# Mutations in a minibinder against a Kiloniellaceae anti-sigma factor antagonist

A phenylalanine that meets both binder helices is the most distinctive residue of this site on the target, an anti-sigma factor antagonist from Kiloniellaceae. The rest of the site is mostly helical, mixing methionines and leucines with small, polar and charged residues. The binder is a 78-residue minibinder.

Target sequence: MEYDIGANGSGTVCHLSADLTFNDHEAFRAMLDDAVAQASGEIVLDLSKLEFIDSAGMGMLLVAQERSQSEGWSLAIDKPQGQVQKMLELAKLGQVVTIRS

Starting binder sequence: HLSEAEKEANKEAILEDMKALFRLLVFLAQAGESPEEIRALAQFFIAQAYQPFKKVGTEEEFKALLERIIRELKEELQ

Co-folded model of the target and the binder:
């Protein structure tokens, strides 16, 4: 997983690319820590360039959602594509995490 | 080459991810999803988790991990 963090006027955007899988657990946590340190409102995960996700990656997204509720910020997932979109739909993540096209 | 500490850290990471996925299943069940769909999703999540796990452990260790996940989730959901 590769990422960069920017702003979108009202919050923080994390732009993810490559793959989000089991091997990315530490990088994902570091990314969220950086984003939370910069923002107090909404954190957006832009998945438009993310090419692949597995169940570990989906678990990480769910953990991020749970963290947002306990810490008082909101999480949104933007623009999942291809395999990533299909996996998030199969796992029904949209039932608990805001997913935007 | 992974050290024994790195293998254990990876098993703990899989446990954390799987607990989150199973909490989603509890939510879906409470929201009215059918038992058949919940079972299908659980089987899917377990199969997906085994792929990275087999790089760091045995099938017997994976079964023990699943039992641990269930036990810890029951404690958390009380």

All structures and outcomes here are computed predictions, and none has been checked by experiment. Each variant is compared with the parent sequence, meaning the best design up to that point.

## Q48→L

Q48, in binder helix 2, rests against target S55. The predicted outcome of Q48→L for engagement of the target is a loss. Leucine keeps the S55 contact and reaches target M87, but binder L21 loses target M58 and G59. A nonpolar side chain may be a poor partner for the serine. Q48 is retained.

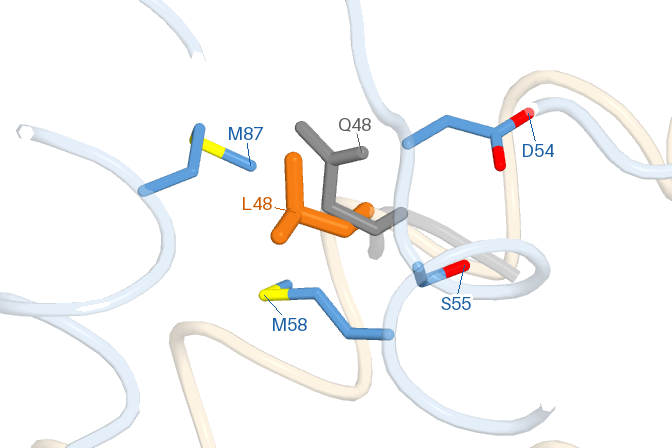
Q48→L, with the old side chain in gray, the new one in orange and target D54, S55, M58 and M87 in blue. Each close-up shows one of several predicted models, with close polar atoms joined by dashes; some don't hold up in repeat predictions, and the text doesn't count them.

## N10→W

N10, in binder helix 1, lies against target F22. Relative to the parent sequence, the modelled binding outcome for N10→W is a wash. Tryptophan also meets F22, but binder I14 no longer does, so the larger ring may simply trade one contact for another. The mutation is not kept.

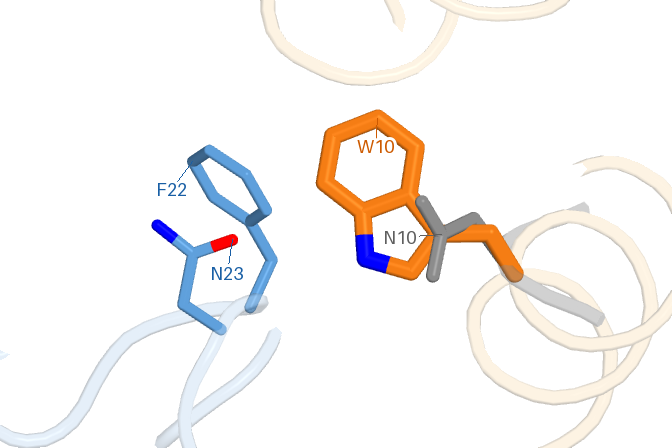
N10→W beside target F22 and N23.

## D17→N

In helix 1, binder D17 hydrogen-bonds to target H25 and touches A56. The prediction classes D17→N as roughly affinity-neutral. Asparagine instead bonds to the backbone of target A56 and contacts G59, suggesting that neither the negative charge nor the H25 bond is essential. The parent sequence stands.

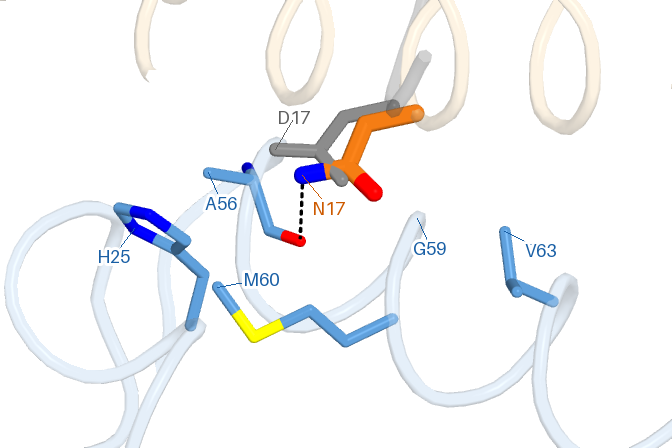
D17→N with target H25, A56, G59, M60 and V63.

## F27→M

Binder F27, in helix 1, covers target Q95 and V96. The F27→M change leaves predicted affinity about where it was. Methionine reaches the same residues, so an aromatic ring appears unnecessary here. The mutation is not carried forward.

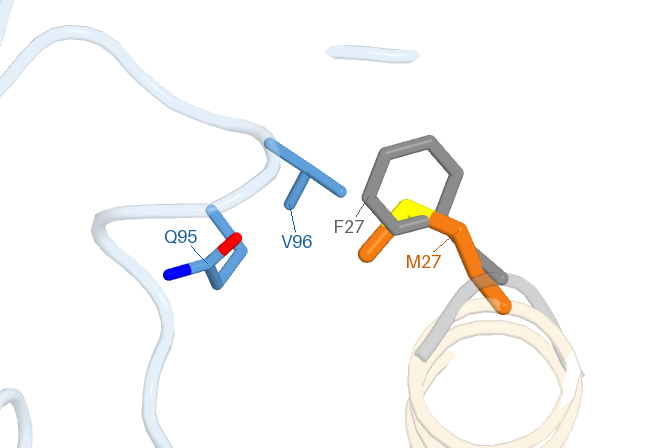
F27→M next to target Q95 and V96.

## E16→W

E16, in binder helix 1, only grazes target H25 and V63. For target engagement, the computed result of E16→W is a decline. Tryptophan settles against V63, an added contact that does not explain the loss. E16 stays.

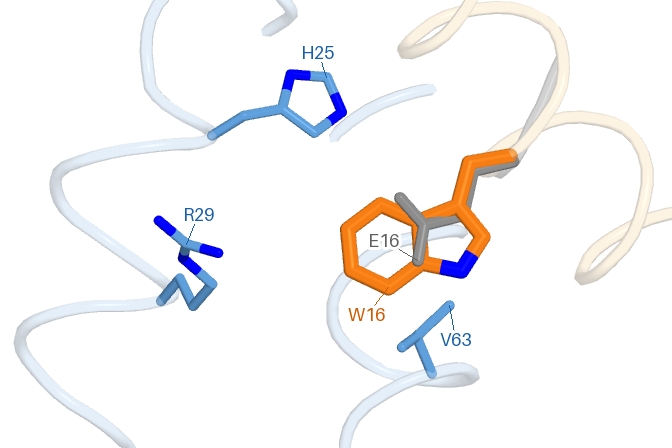
E16→W with target H25, R29 and V63.

## F44→W

In helix 2, binder F44 contacts target M87. The predicted binding outcome for F44→W is about even with the parent sequence. Tryptophan spreads across target M58, M87, L90 and A91, while binder L21 loses target G59. The wider coverage may be offset by small shifts nearby, and F44 is retained.

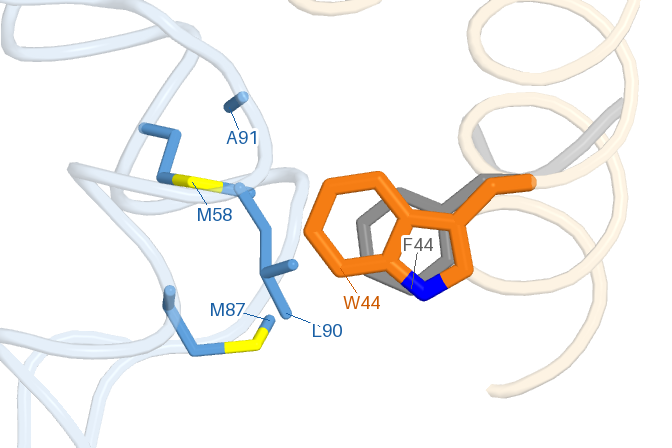
F44→W among target M58, M87, L90 and A91.

## A49→P

Binder A49, in helix 2, makes only marginal contact with target S55. A49→P is classed as affinity-reducing in the prediction. Proline is similarly peripheral to S55. It lacks a backbone amide hydrogen and tends to distort helices, which is a plausible cause. The parent sequence is unchanged.

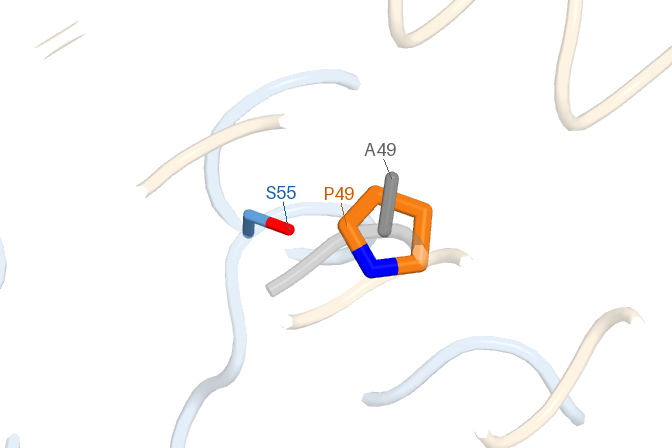
A49→P near target S55.

## L24→G

L24, in binder helix 1, sits against target L62 and V96. The L24→G change sharply decreases predicted affinity. The complex cannot be modelled reliably, so no new contacts can be described. Glycine removes the hydrophobic side chain and favors helix unwinding, and either effect could contribute. L24 is kept.

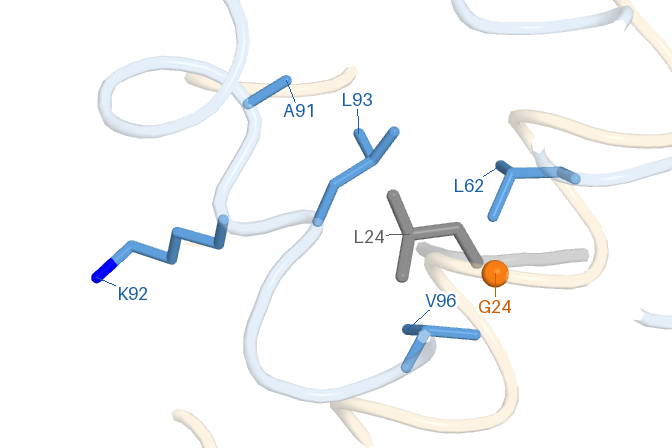
L24→G with target L62, A91, K92, L93 and V96.

## L41→V

From helix 2, binder L41 meets target L90 and K92. The expected outcome of L41→V for target engagement is a large loss. Valine touches A91 and K92 but gives up L90. Binder F44 and Q48 pick up contacts, while binder A13 separates from target H25. The shorter, β-branched side chain probably underfills this position and suits the helix less well. The variant is dropped.

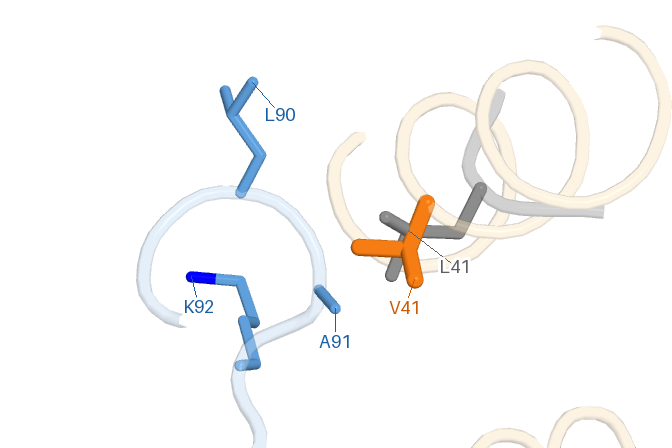
L41→V beside target L90, A91 and K92.

## A49→L

This variant places leucine at binder A49, the helix 2 residue that just brushes target S55. Against the parent sequence, the computed binding outcome is essentially a tie. Leucine contacts target S55 and A56, so there seems to be room for a larger helix-compatible residue, though little reward for it. A49 remains.

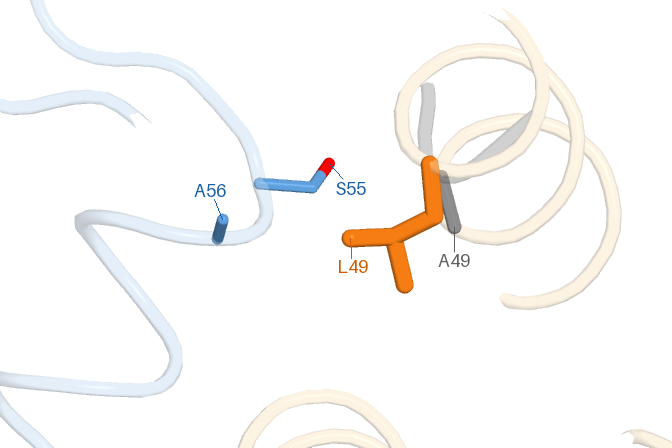
A49→L near target S55 and A56.

## L24→Y

Tyrosine replaces binder L24, the helix 1 partner of target L62 and V96. The prediction marks L24→Y as strongly affinity-reducing. Tyrosine keeps both contacts, adds target A91 and L93, and hydrogen-bonds to the backbone of A91, K92 and L93, while binder L28 loses target K92. Accommodating a bulky ring and stripping water from its hydroxyl may cost more than these bonds return. Leucine stays.

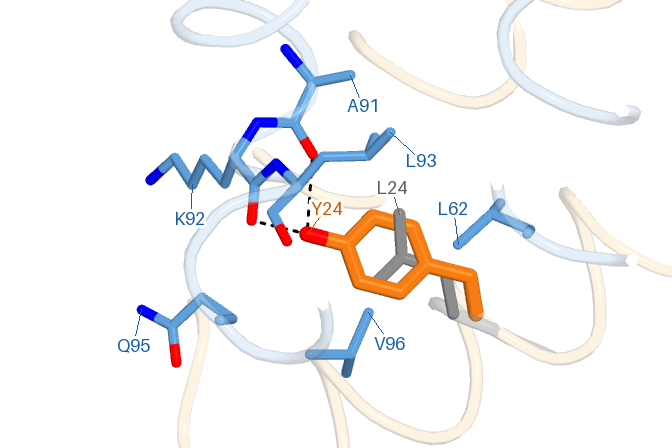
L24→Y among target L62, A91, K92, L93, Q95 and V96.

## L21→Q

Binder L21, in helix 1, lies across target S55, M58, G59 and L62. The L21→Q change does not appreciably alter modelled affinity. Glutamine retains L62 and hydrogen-bonds to the side chain and backbone of S55, which may compensate for lost packing against M58 and G59. The mutation is not adopted.

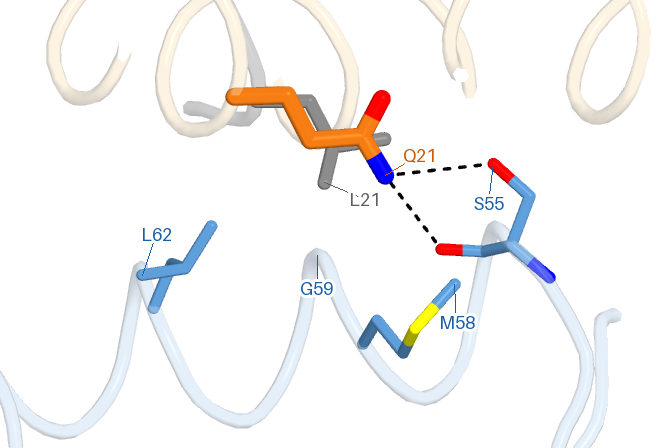
L21→Q with target S55, M58, G59 and L62.

## F27→S

Serine replaces the helix 1 ring of binder F27, which leans on target Q95 and V96. The predicted outcome for target engagement is little change. Serine makes only a glancing contact with V96. Together with the methionine variant, this suggests that packing here contributes little. The parent sequence keeps F27.

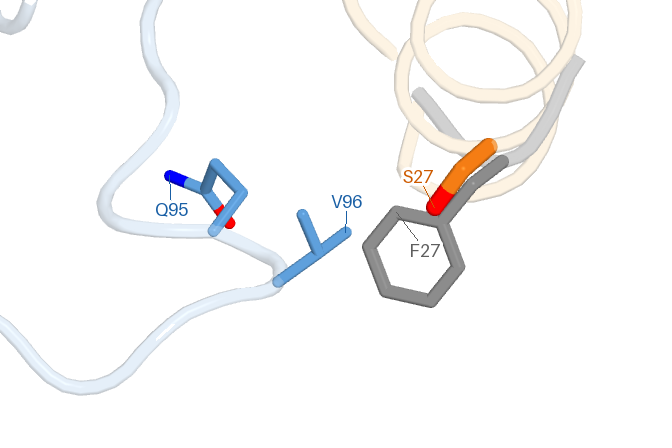
F27→S next to target Q95 and V96.

## Q48→E

Binder Q48, which touches target S55 from helix 2, becomes the similarly sized glutamate. Compared with the parent sequence, the predicted binding outcome is a gain. Glutamate stays against S55 and hydrogen-bonds to both its side chain and its backbone. A carboxylate can accept both bonds, as leucine cannot, and this apparently outweighs the like charge of nearby target D54. Binder F44 also reaches target L90, but does so in several unimproved variants too. Q48→E enters the parent sequence.

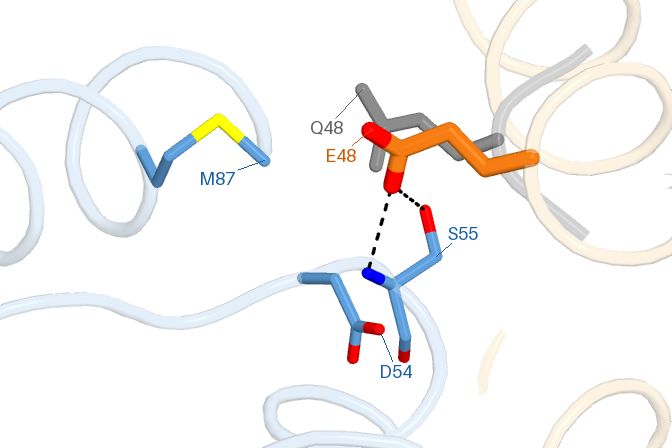
Q48→E with target D54, S55 and M87.

## L41→W

In the parent sequence carrying E48, binder L41 on helix 2 contacts target L90. The prediction classes L41→W as affinity-enhancing. Tryptophan covers L90 and A91, which binder F44 and F45 respectively cease to touch. Binder E33, in a loop, forms a salt bridge with target K92 as binder E37 stops packing against it. Given the valine result, this position probably rewards hydrophobic reach, although the salt bridge may share in the gain. W41 is carried forward.

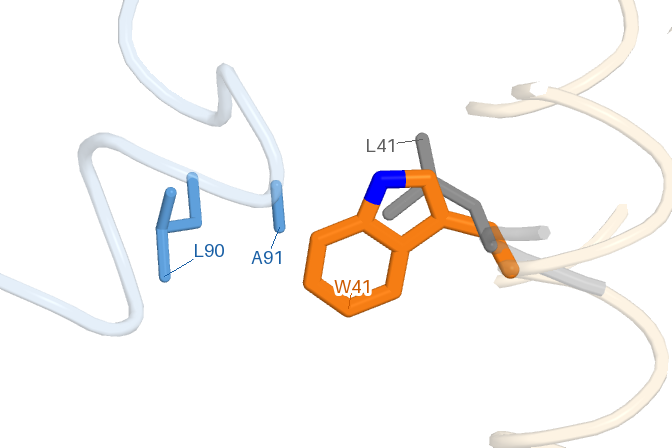
L41→W beside target L90 and A91.

## D17→L

With E48 and W41 in place, binder D17 on helix 1 hydrogen-bonds to target H25 and lies against H25 and A56. The D17→L change increases predicted affinity. Leucine contacts target F22, A56, G59 and M60, and binder N10 now bonds to H25, although binder L21 and L28 lose target L62 and Q95, respectively. This largely nonpolar patch likely suits leucine better than aspartate or asparagine. The mutation is kept.

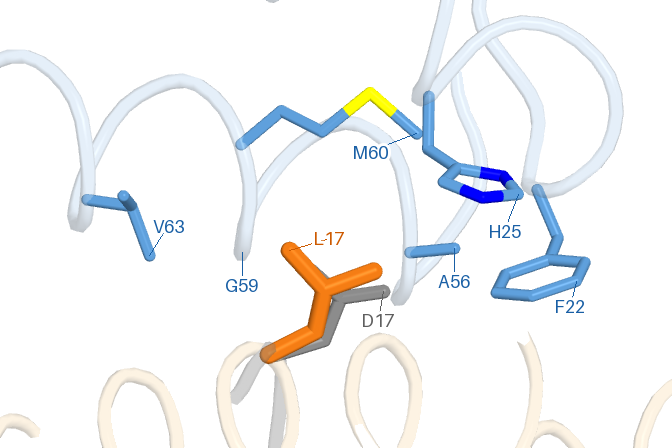
D17→L among target F22, H25, A56, G59, M60 and V63.

## Q48→E, L41→W and D17→L combined

The best design overall carries these three mutations and is predicted to bind far better than the starting sequence.

Final binder sequence: HLSEAEKEANKEAILELMKALFRLLVFLAQAGESPEEIRAWAQFFIAEAYQPFKKVGTEEEFKALLERIIRELKEELQ

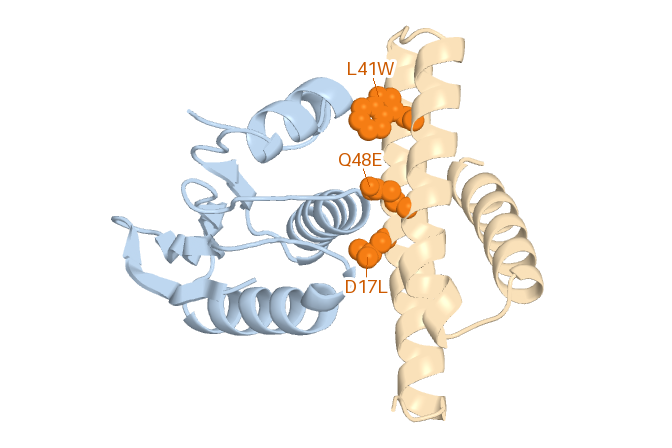
The final complex, with the target in pale blue, the binder in pale orange and the mutated side chains L17, W41 and E48 as orange spheres.

The predictions favor a hydrophobic binder face with a few well-placed polar groups. On helix 1, they favor leucine at position 17 against target F22, A56, G59 and M60, and leucine at 24 against target L62 and V96. On helix 2, they favor a large hydrophobic residue at 41 over target L90 and A91, and glutamate at 48 to accept hydrogen bonds from target S55. Salt bridges from binder R23 to target E66 and from binder E33 to target K92 accompany this core, though no variant isolates their value.

Binder positions 10, 21, 27 and 44 tolerate the substitutions tried, without predicted benefit. The predictions disfavor glycine or tyrosine at 24 and valine at 41 most strongly, followed by leucine at 48, proline at 49 and tryptophan at 16. On this target, they appear to reward a side chain of suitable size and polarity more than one that simply adds contacts.